The target is an ESAT-6-like protein, or possibly one domain of it, from an unclassified Paenibacillus. The site is an elongated, mostly helical surface, where hydrophobic side chains lie between charged and polar ones.

Target sequence: MATSSEVYDAANQLDRIAGRLQQEADAFNRKRGSIVSAVKDLGDMSVDNDWSKAYSSMRSLVSELNKAVQNARRYGDQLLSQEQAQRRQRA

The starting design is an 86-residue minibinder that meets this site mainly through its first and third helices and a C-terminal loop.

Starting sequence: DDDDDSEEIFKELKKEFDEILKKMVKYLKEYKEVKKEIIRIIDNSSDDDDDDDEEKEEFKKQSKEQIKEVKKHKKVIKLLQFPIFS

In silico complex, binder last:
């Protein structure tokens, strides 16, 4: 039997994973200046475009995980309402 | 007295990016496992009324769409990791 507590616990796990992905995306973004400088001396400017595509995809991944957290919490809210109604019937 | 500084910069950048991508793939595997667990929890909800069935099915539909989007972006990131250092 599903409980709101179980769903909330899983949503919190997703939220921690989303946070870890955000940290890696931020670390990737912080390297942009170093990469652009290093490849500019070599005359390769296509790397900036590839970097932007990779970073954009990393941001999209974080966004998808945040949506999953929101969806799970919304479902947990539904279960909590049902549990509270049932608790009043049993009192 | 050499140009080894440029080679060491690229080696370090490549190492840092490989580590970032490896961690992201690991975390996406963890995401997939937690999402499977949530679906398993929801499928064990036995007191079905019409509202619960609709909410459960909408959650499952959203979860399938989200997994597809994650796979697309993971594929893009893996395909782009090599042009930076090729």
């Amino acid at each position: 039997m599903a409980t709101s507590s179980e769903v909330y616990d899983a949503a919190n796990q997703l939220d921690r994973i989303a946070g870890r992905l955000q940290q890696e995306a931020d670390a990737f973004n912080r390297k942009r200046g170093s990469i652009v400088s290093a490849v500019k001396d070599l005359g390769d400017m296509s790397v900036d475009n590839d970097w932007s595509k990779a970073y954009s995809s990393m941001r999209s991944l974080v966004s998808e995980l945040n949506k999953a957290v929101q969806n799970a919490r919304r479902y947990g809210d539904q279960l909590l309402s049902q549990e509270q109604a049932q608790r009043r019937q049993r009192a | 007295d050499d140009d080894d500084d440029s080679e060491e910069i690229f080696k370090e950048l490549k190492k840092e990016f490989d580590e970032i991508l490896k961690k992201m793939v690991k975390y996406l595997k963890e995401y997939k496992e937690v999402k499977k667990e949530i679906i398993r929890i929801i499928d064990n909800s036995s007191d079905d009324d019409d509202d619960d069935d609709e909410e459960k099915e909408e959650f499952k539909k959203q979860s399938k769409e989200q997994i597809k989007e994650v796979k697309k972006h993971k594929k893009v990131i893996k395909l782009l990791q090599f042009p930076i250092f090729s």

The structures and effects described here are a structural model's predictions, plausible but untested by experiment. Residues are the binder's unless identified as the target's, and each variant is made from, and compared with, the working design, the best so far.

## Phe59 and Leu80

Here tryptophan in place of Phe59 and tyrosine in place of Leu80 lower predicted binding sharply. Phe59, in the third helix, lies against target Asn71 and Ala72, and Leu80, in the loop, against target Asp50, Lys53 and Ala54. The variant cannot be placed reliably. Either larger side chain may crowd the interface, and the starting design stays.

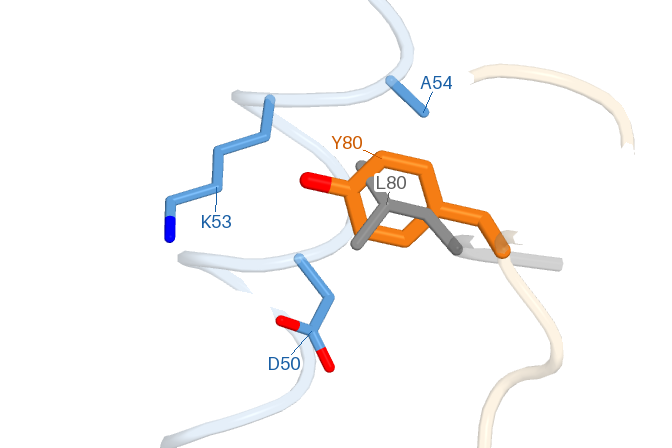
Tyrosine in place of Leu80 near target Asp50, Lys53 and Ala54, with the old side chain gray, the new one orange and target residues blue. The close-ups each come from a single predicted structure, whose polar contacts are dashed; some don't hold up in repeat predictions, and the text doesn't count them.

## Tyr27 and Ile42

With aspartate in place of Tyr27 and alanine in place of Ile42, both in the first helix, predicted affinity holds about level. The tyrosine's packing against target Arg20 and Leu21 gives way to a salt bridge with that arginine, perhaps offset by repulsion from target Glu24. Alanine still reaches target Tyr75. Neither substitution is kept.

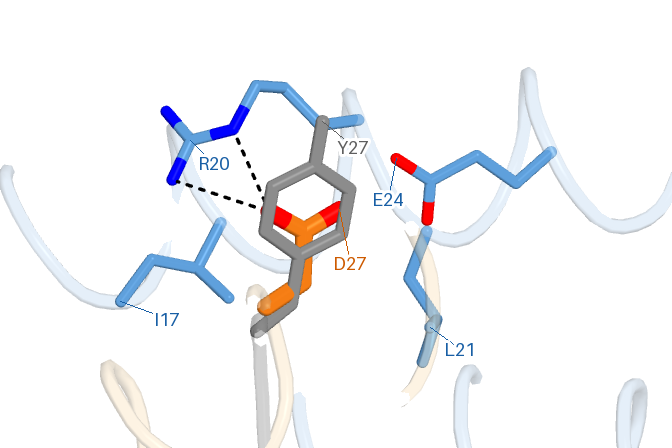
Aspartate in place of Tyr27, with target Arg20, Leu21 and Glu24.

## Ile9 and Glu16

What leucine in place of Ile9 and proline in place of Glu16 produce is much weaker predicted binding, with no dependable pose. Ile9 only grazes target Ala38, whereas Glu16 forms a salt bridge with target Lys31. Proline removes that charge and tends to break helices, making it the likelier cause.

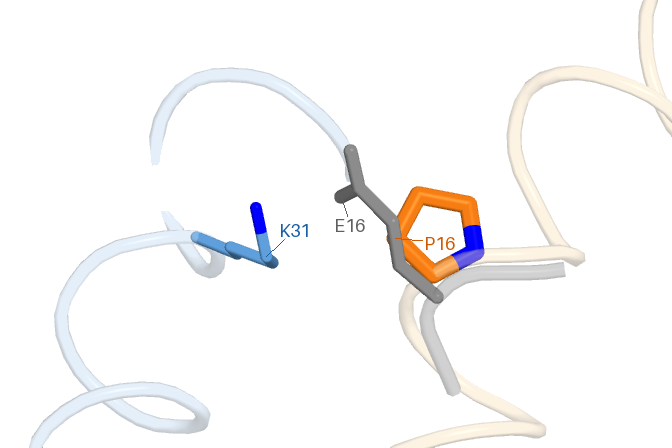
Proline in place of Glu16, with target Lys31.

## Glu55 and Glu69

Introduce glutamine in place of Glu55 and aspartate in place of Glu69, both in the third helix, and predicted binding declines. Glutamine keeps the contact with target Gln78 but loses target Tyr75. The shorter aspartate gives up packing against target Glu64 while staying near its like charge, probably a poor exchange.

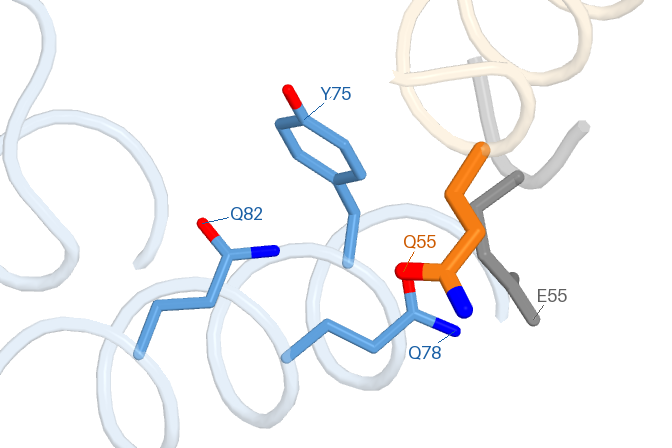
Glutamine in place of Glu55, with target Tyr75, Gln78 and Gln82.

## Lys23 and Lys56

The variant with tyrosine in place of Lys23 and tryptophan in place of Lys56 is predicted to bind far more weakly. Lys23 pairs with target Glu24, while Lys56 just brushes target Tyr75. Lost charge or added bulk could be responsible, but the modelled complex is too uncertain to say.

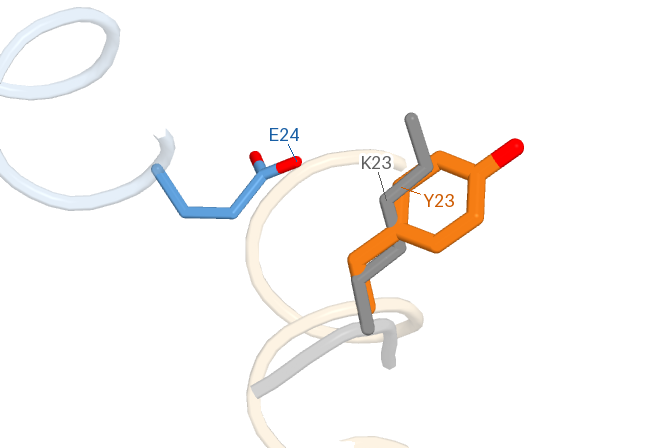
Tyrosine in place of Lys23, with target Glu24.

## Leu28 and His73

Introduced into this binder, tyrosine in place of Leu28 and aspartate in place of His73 severely impair predicted binding. Both original residues touch target Leu61, and His73 also meets target Ser57 and Ser60. No reliable pose emerges. A carboxylate seems ill suited to a spot beside that leucine and target Glu64, though the tyrosine may also be too large.

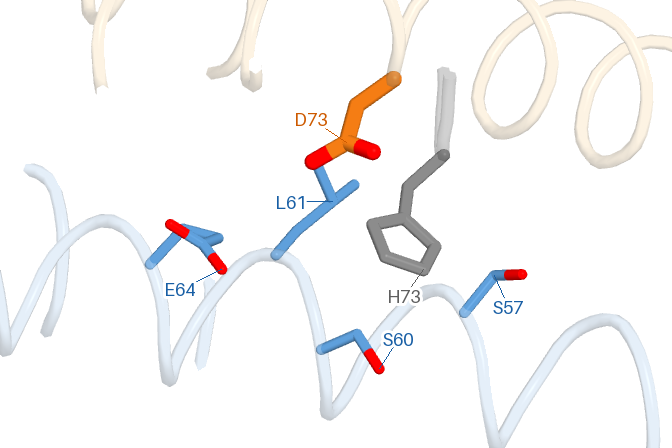
Aspartate in place of His73, laid onto the earlier pose, with target Ser57, Ser60, Leu61 and Glu64.

## Glu55 and Val76

Here asparagine in place of Glu55 and tyrosine in place of Val76 raise predicted binding. Asparagine preserves the contacts with target Tyr75 and Gln78 without a charge. In the third helix, Val76 reaches only target Ser57, while the tyrosine extends to target Ala54, plausibly covering more surface. Phe59 also gains target Tyr75. The credit cannot be divided, and both substitutions enter the working design.

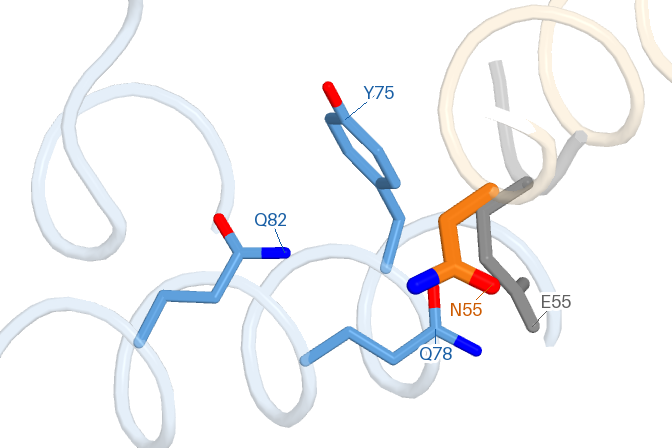
Asparagine in place of Glu55, with target Tyr75, Gln78 and Gln82.

## Ser45 and Gln66

With valine in place of Ser45 and tyrosine in place of Gln66, predicted affinity drops steeply. Ser45, in the first helix, touches target Ala2, and Gln66, in the third, rests against target Ala68. The new pose is unreliable. Branched valine is a modest helix former, and an aromatic ring may not fit where the glutamine does.

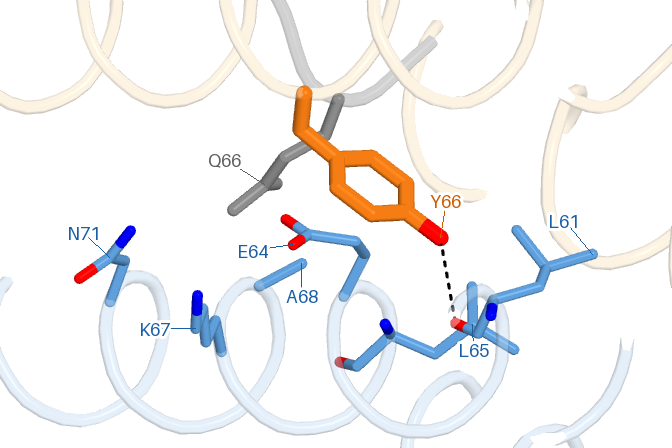
Tyrosine in place of Gln66, with target Glu64, Leu65, Ala68 and Asn71.

## Asn55 and Phe82

Glutamate in place of Asn55 and aspartate in place of Phe82 produce much weaker predicted binding and no trustworthy pose. The starting design accommodates Glu55 beside target Tyr75 and Gln78, so suspicion falls on the loop. There Phe82 lies against target Asp50 and Trp51, and aspartate would replace aromatic packing with a like charge.

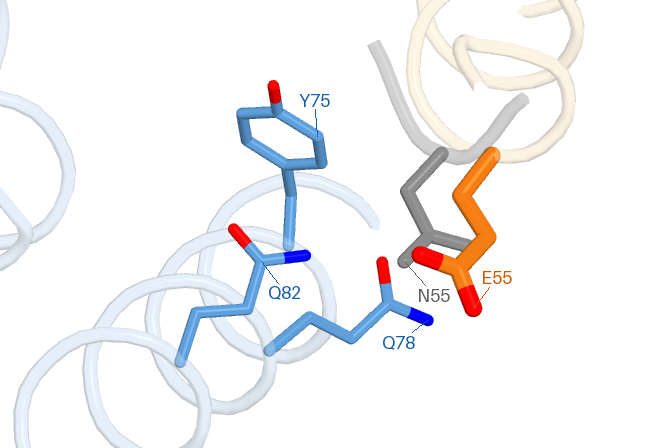
Glutamate in place of Asn55, with target Tyr75, Gln78 and Gln82.

## Glu16 and Ile20

Introduce methionine in place of Glu16 and serine in place of Ile20, and predicted binding declines steeply. Methionine still touches target Lys31 but cannot form the salt bridge. Ile20 sits against target Glu24, Ala27 and Phe28, whereas serine scarcely reaches the glutamate. Both losses probably weaken the first helix's hold.

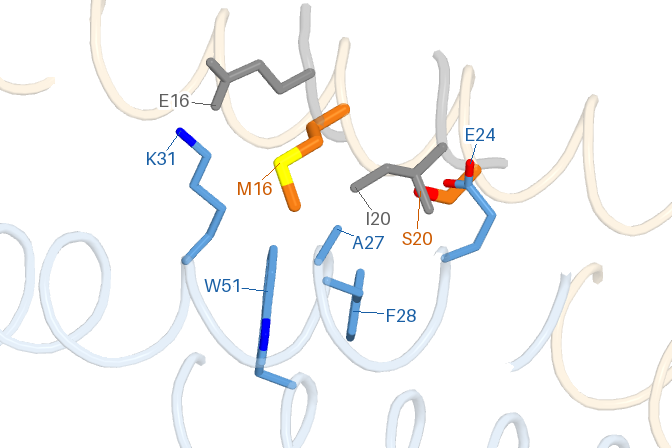
Serine in place of Ile20 and methionine in place of Glu16, with target Glu24, Ala27, Phe28 and Lys31.

## Lys23 and Phe82

The variant with tyrosine in place of Lys23 and glycine in place of Phe82 is a far weaker binder in the model. Tyrosine stays against target Glu24 without the salt bridge. Glycine loses target Asp50 and Trp51 and may loosen the loop. Phe17 picks up that tryptophan, apparently without compensating.

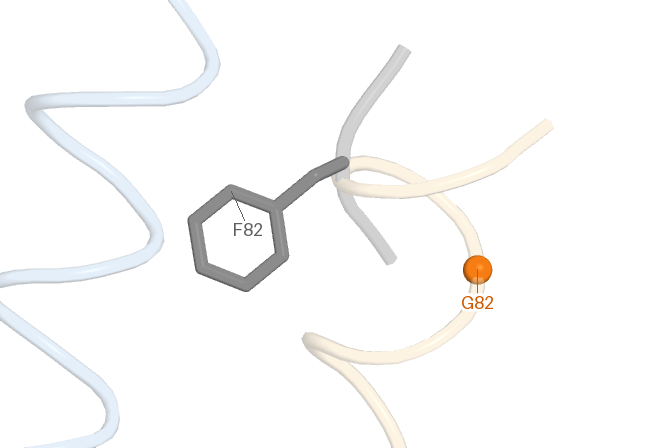
Glycine in place of Phe82, with the old binder laid onto the new pose.

## Tyr31 and Ile42

In the first helix, phenylalanine in place of Tyr31 and leucine in place of Ile42 severely impair predicted binding. Yet phenylalanine keeps target Leu14 and Leu65 and adds target Ile17 and Ala68, while leucine retains target Tyr75. These contacts do not explain the loss.

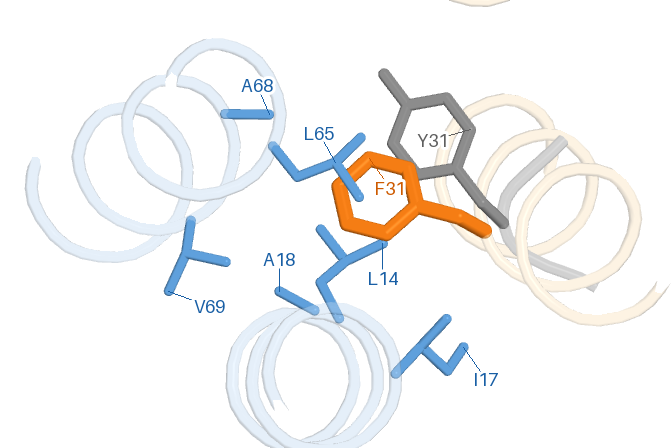
Phenylalanine in place of Tyr31, with target Leu14, Ile17, Leu65 and Ala68.

## Phe10 and Val70

Here leucine in place of Phe10 and alanine in place of Val70 raise predicted binding. In the first helix, leucine keeps target Ala38 but loses target Val39; in the third, alanine lets go of target Leu61. Elsewhere, Tyr31 gains target Ala68, Ile38 gains target Val7, and His73 forms a hydrogen bond with target Glu64. The smaller side chains may let the helices settle differently. Both join the working design.

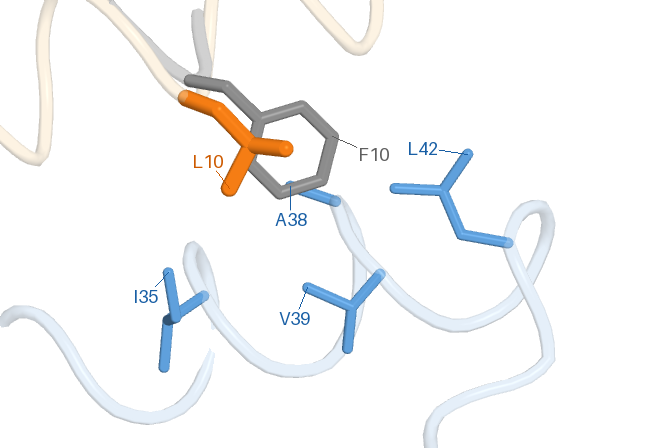
Leucine in place of Phe10, with target Ile35, Ala38 and Val39.

## Ile38 and Phe82

With leucine in place of Ile38 and lysine in place of Phe82, predicted affinity falls sharply. Leucine preserves the first helix's contacts with target Val7 and Ala10. Lysine makes no lasting contact where the phenyl ring meets target Phe28, Asp50 and Trp51, so lost aromatic packing is again the likelier explanation.

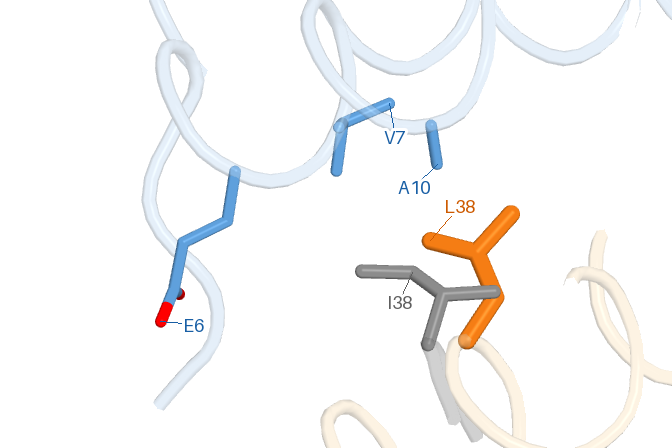
Leucine in place of Ile38, with target Glu6, Val7 and Ala10.

## Lys23 and Gln66

Proline in place of Lys23 and lysine in place of Gln66 produce much weaker predicted binding, leaving the pose unresolved. Lys23 lies against target Glu24, and Gln66 against target Ala68. A mid-helix proline could suffice to disrupt the interface, so this says little about the new lysine.

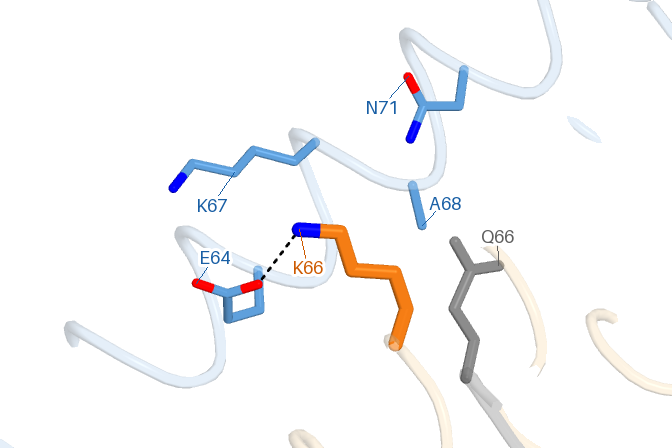
Lysine in place of Gln66, with target Glu64, Lys67, Ala68 and Asn71.

## Leu80 and Ile84

Introduce tyrosine in place of Leu80 and leucine in place of Ile84, and predicted binding declines heavily. Tyrosine keeps target Ala54 and adds target Lys53. Leucine retains target Val47 but trades target Ile35 and Val39 for target Asp50 and Trp51, suggesting that the loop shifts away from a hydrophobic patch.

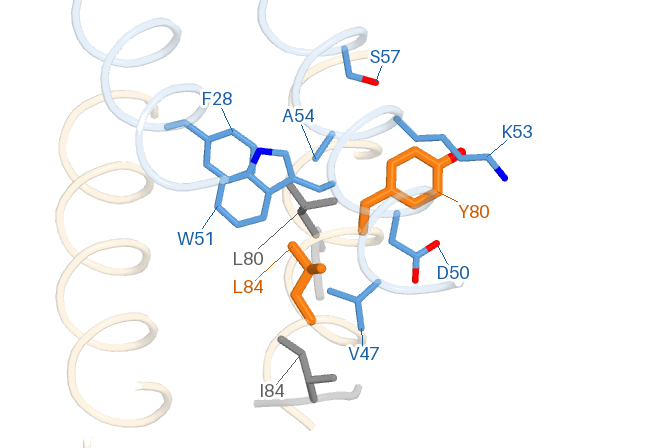
Leucine in place of Ile84 and tyrosine in place of Leu80 near target Val47, Trp51 and Ala54, with the old binder laid onto the new pose.

## Tyr27 and Leu80

The variant with aspartate in place of Tyr27 and tyrosine in place of Leu80 is predicted to bind far more weakly. Aspartate again pairs with target Arg20 near the like charge of target Glu24. Tyr80 keeps target Ala54, but Ile77 loses target Leu61. Every variant with Tyr80 fares badly, though none isolates it.

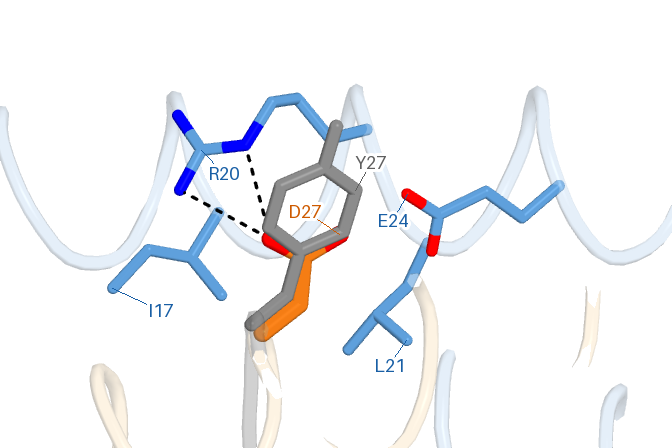
Aspartate in place of Tyr27, with target Ile17, Arg20, Leu21 and Glu24.

## Tyr27 and Ile84

Introduced together, aspartate in place of Tyr27 and leucine in place of Ile84 greatly impair predicted binding. Aspartate has the same mixed surroundings, while leucine leaves target Ile35, Val39 and Val47 and only skims target Asp50 and Trp51. Asp27 appears in an earlier neutral variant, which points to the loop, although that variant has a different background.

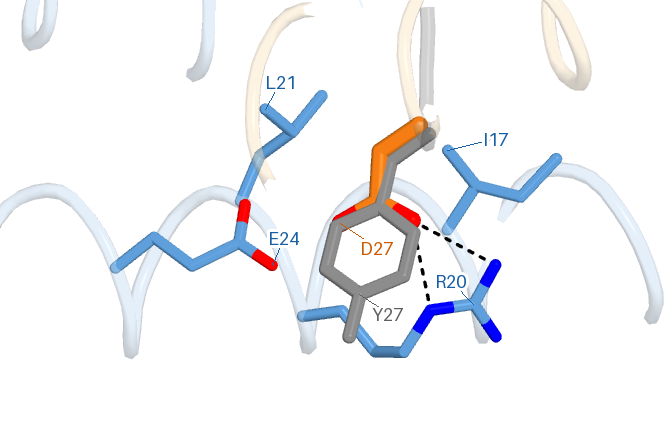
Aspartate in place of Tyr27, beside target Arg20, Leu21 and Glu24.

## Phe17 and Gln66

Here glycine in place of Phe17 and lysine in place of Gln66 lower predicted binding sharply, with no credible pose. Glycine removes the ring that meets target Phe28 and probably destabilizes the first helix. Any effect of lysine near target Ala68 is again masked by a disruptive partner.

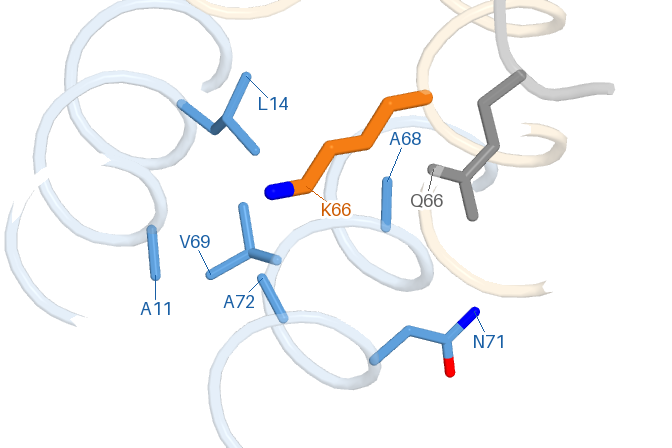
Lysine in place of Gln66, laid onto the earlier pose, with target Ala68, Asn71 and Ala72.

## The resulting design

The best design carries Leu10, Asn55, Ala70 and Tyr76. It is predicted to bind far better than the start, and its interface is modelled with confidence.

Final sequence: DDDDDSEEILKELKKEFDEILKKMVKYLKEYKEVKKEIIRIIDNSSDDDDDDDENKEEFKKQSKEQIKEAKKHKKYIKLLQFPIFS

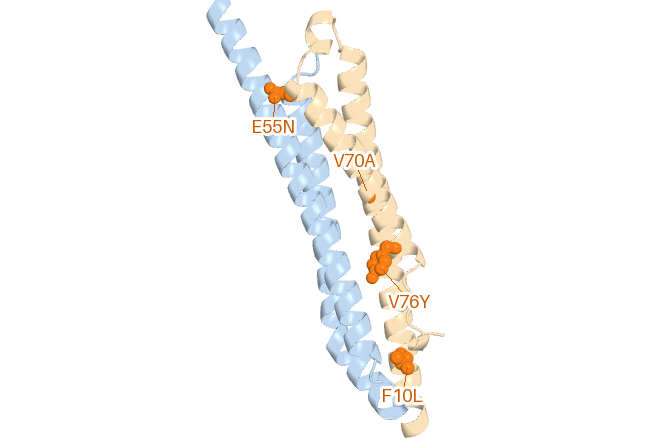
The final complex, with the target pale blue, the binder pale orange and side chains that differ from the start as orange spheres.

## What the target wants

The predictions favor a continuous hydrophobic face on the first helix: Phe17 and Ile20 at target Phe28, Met24 and Tyr27 at target Leu21, Tyr31 at target Leu14 and Leu65, and Ile38 at target Val7 and Ala10. Alongside, acidic Glu16 pairs with target Lys31. On the third helix they favor neutral Asn55 and aromatic Phe59 at target Tyr75, Gln66 at target Ala68, His73 at target Leu61 and Glu64, and Tyr76 at target Ser57. The smaller Leu10 and Ala70 are favored together.

In the loop, the predictions favor leucine at 80, an aromatic ring at 82 against target Phe28 and Trp51, and isoleucine at 84 against target Ile35, Val39 and Val47. They argue against proline or glycine in the first helix, serine at 20, aspartate at 73, tyrosine at 80 and a charged or absent side chain at 82. Even conservative swaps at 31 and 84 deserve caution. Because every substitution comes paired with another, these preferences remain inferences.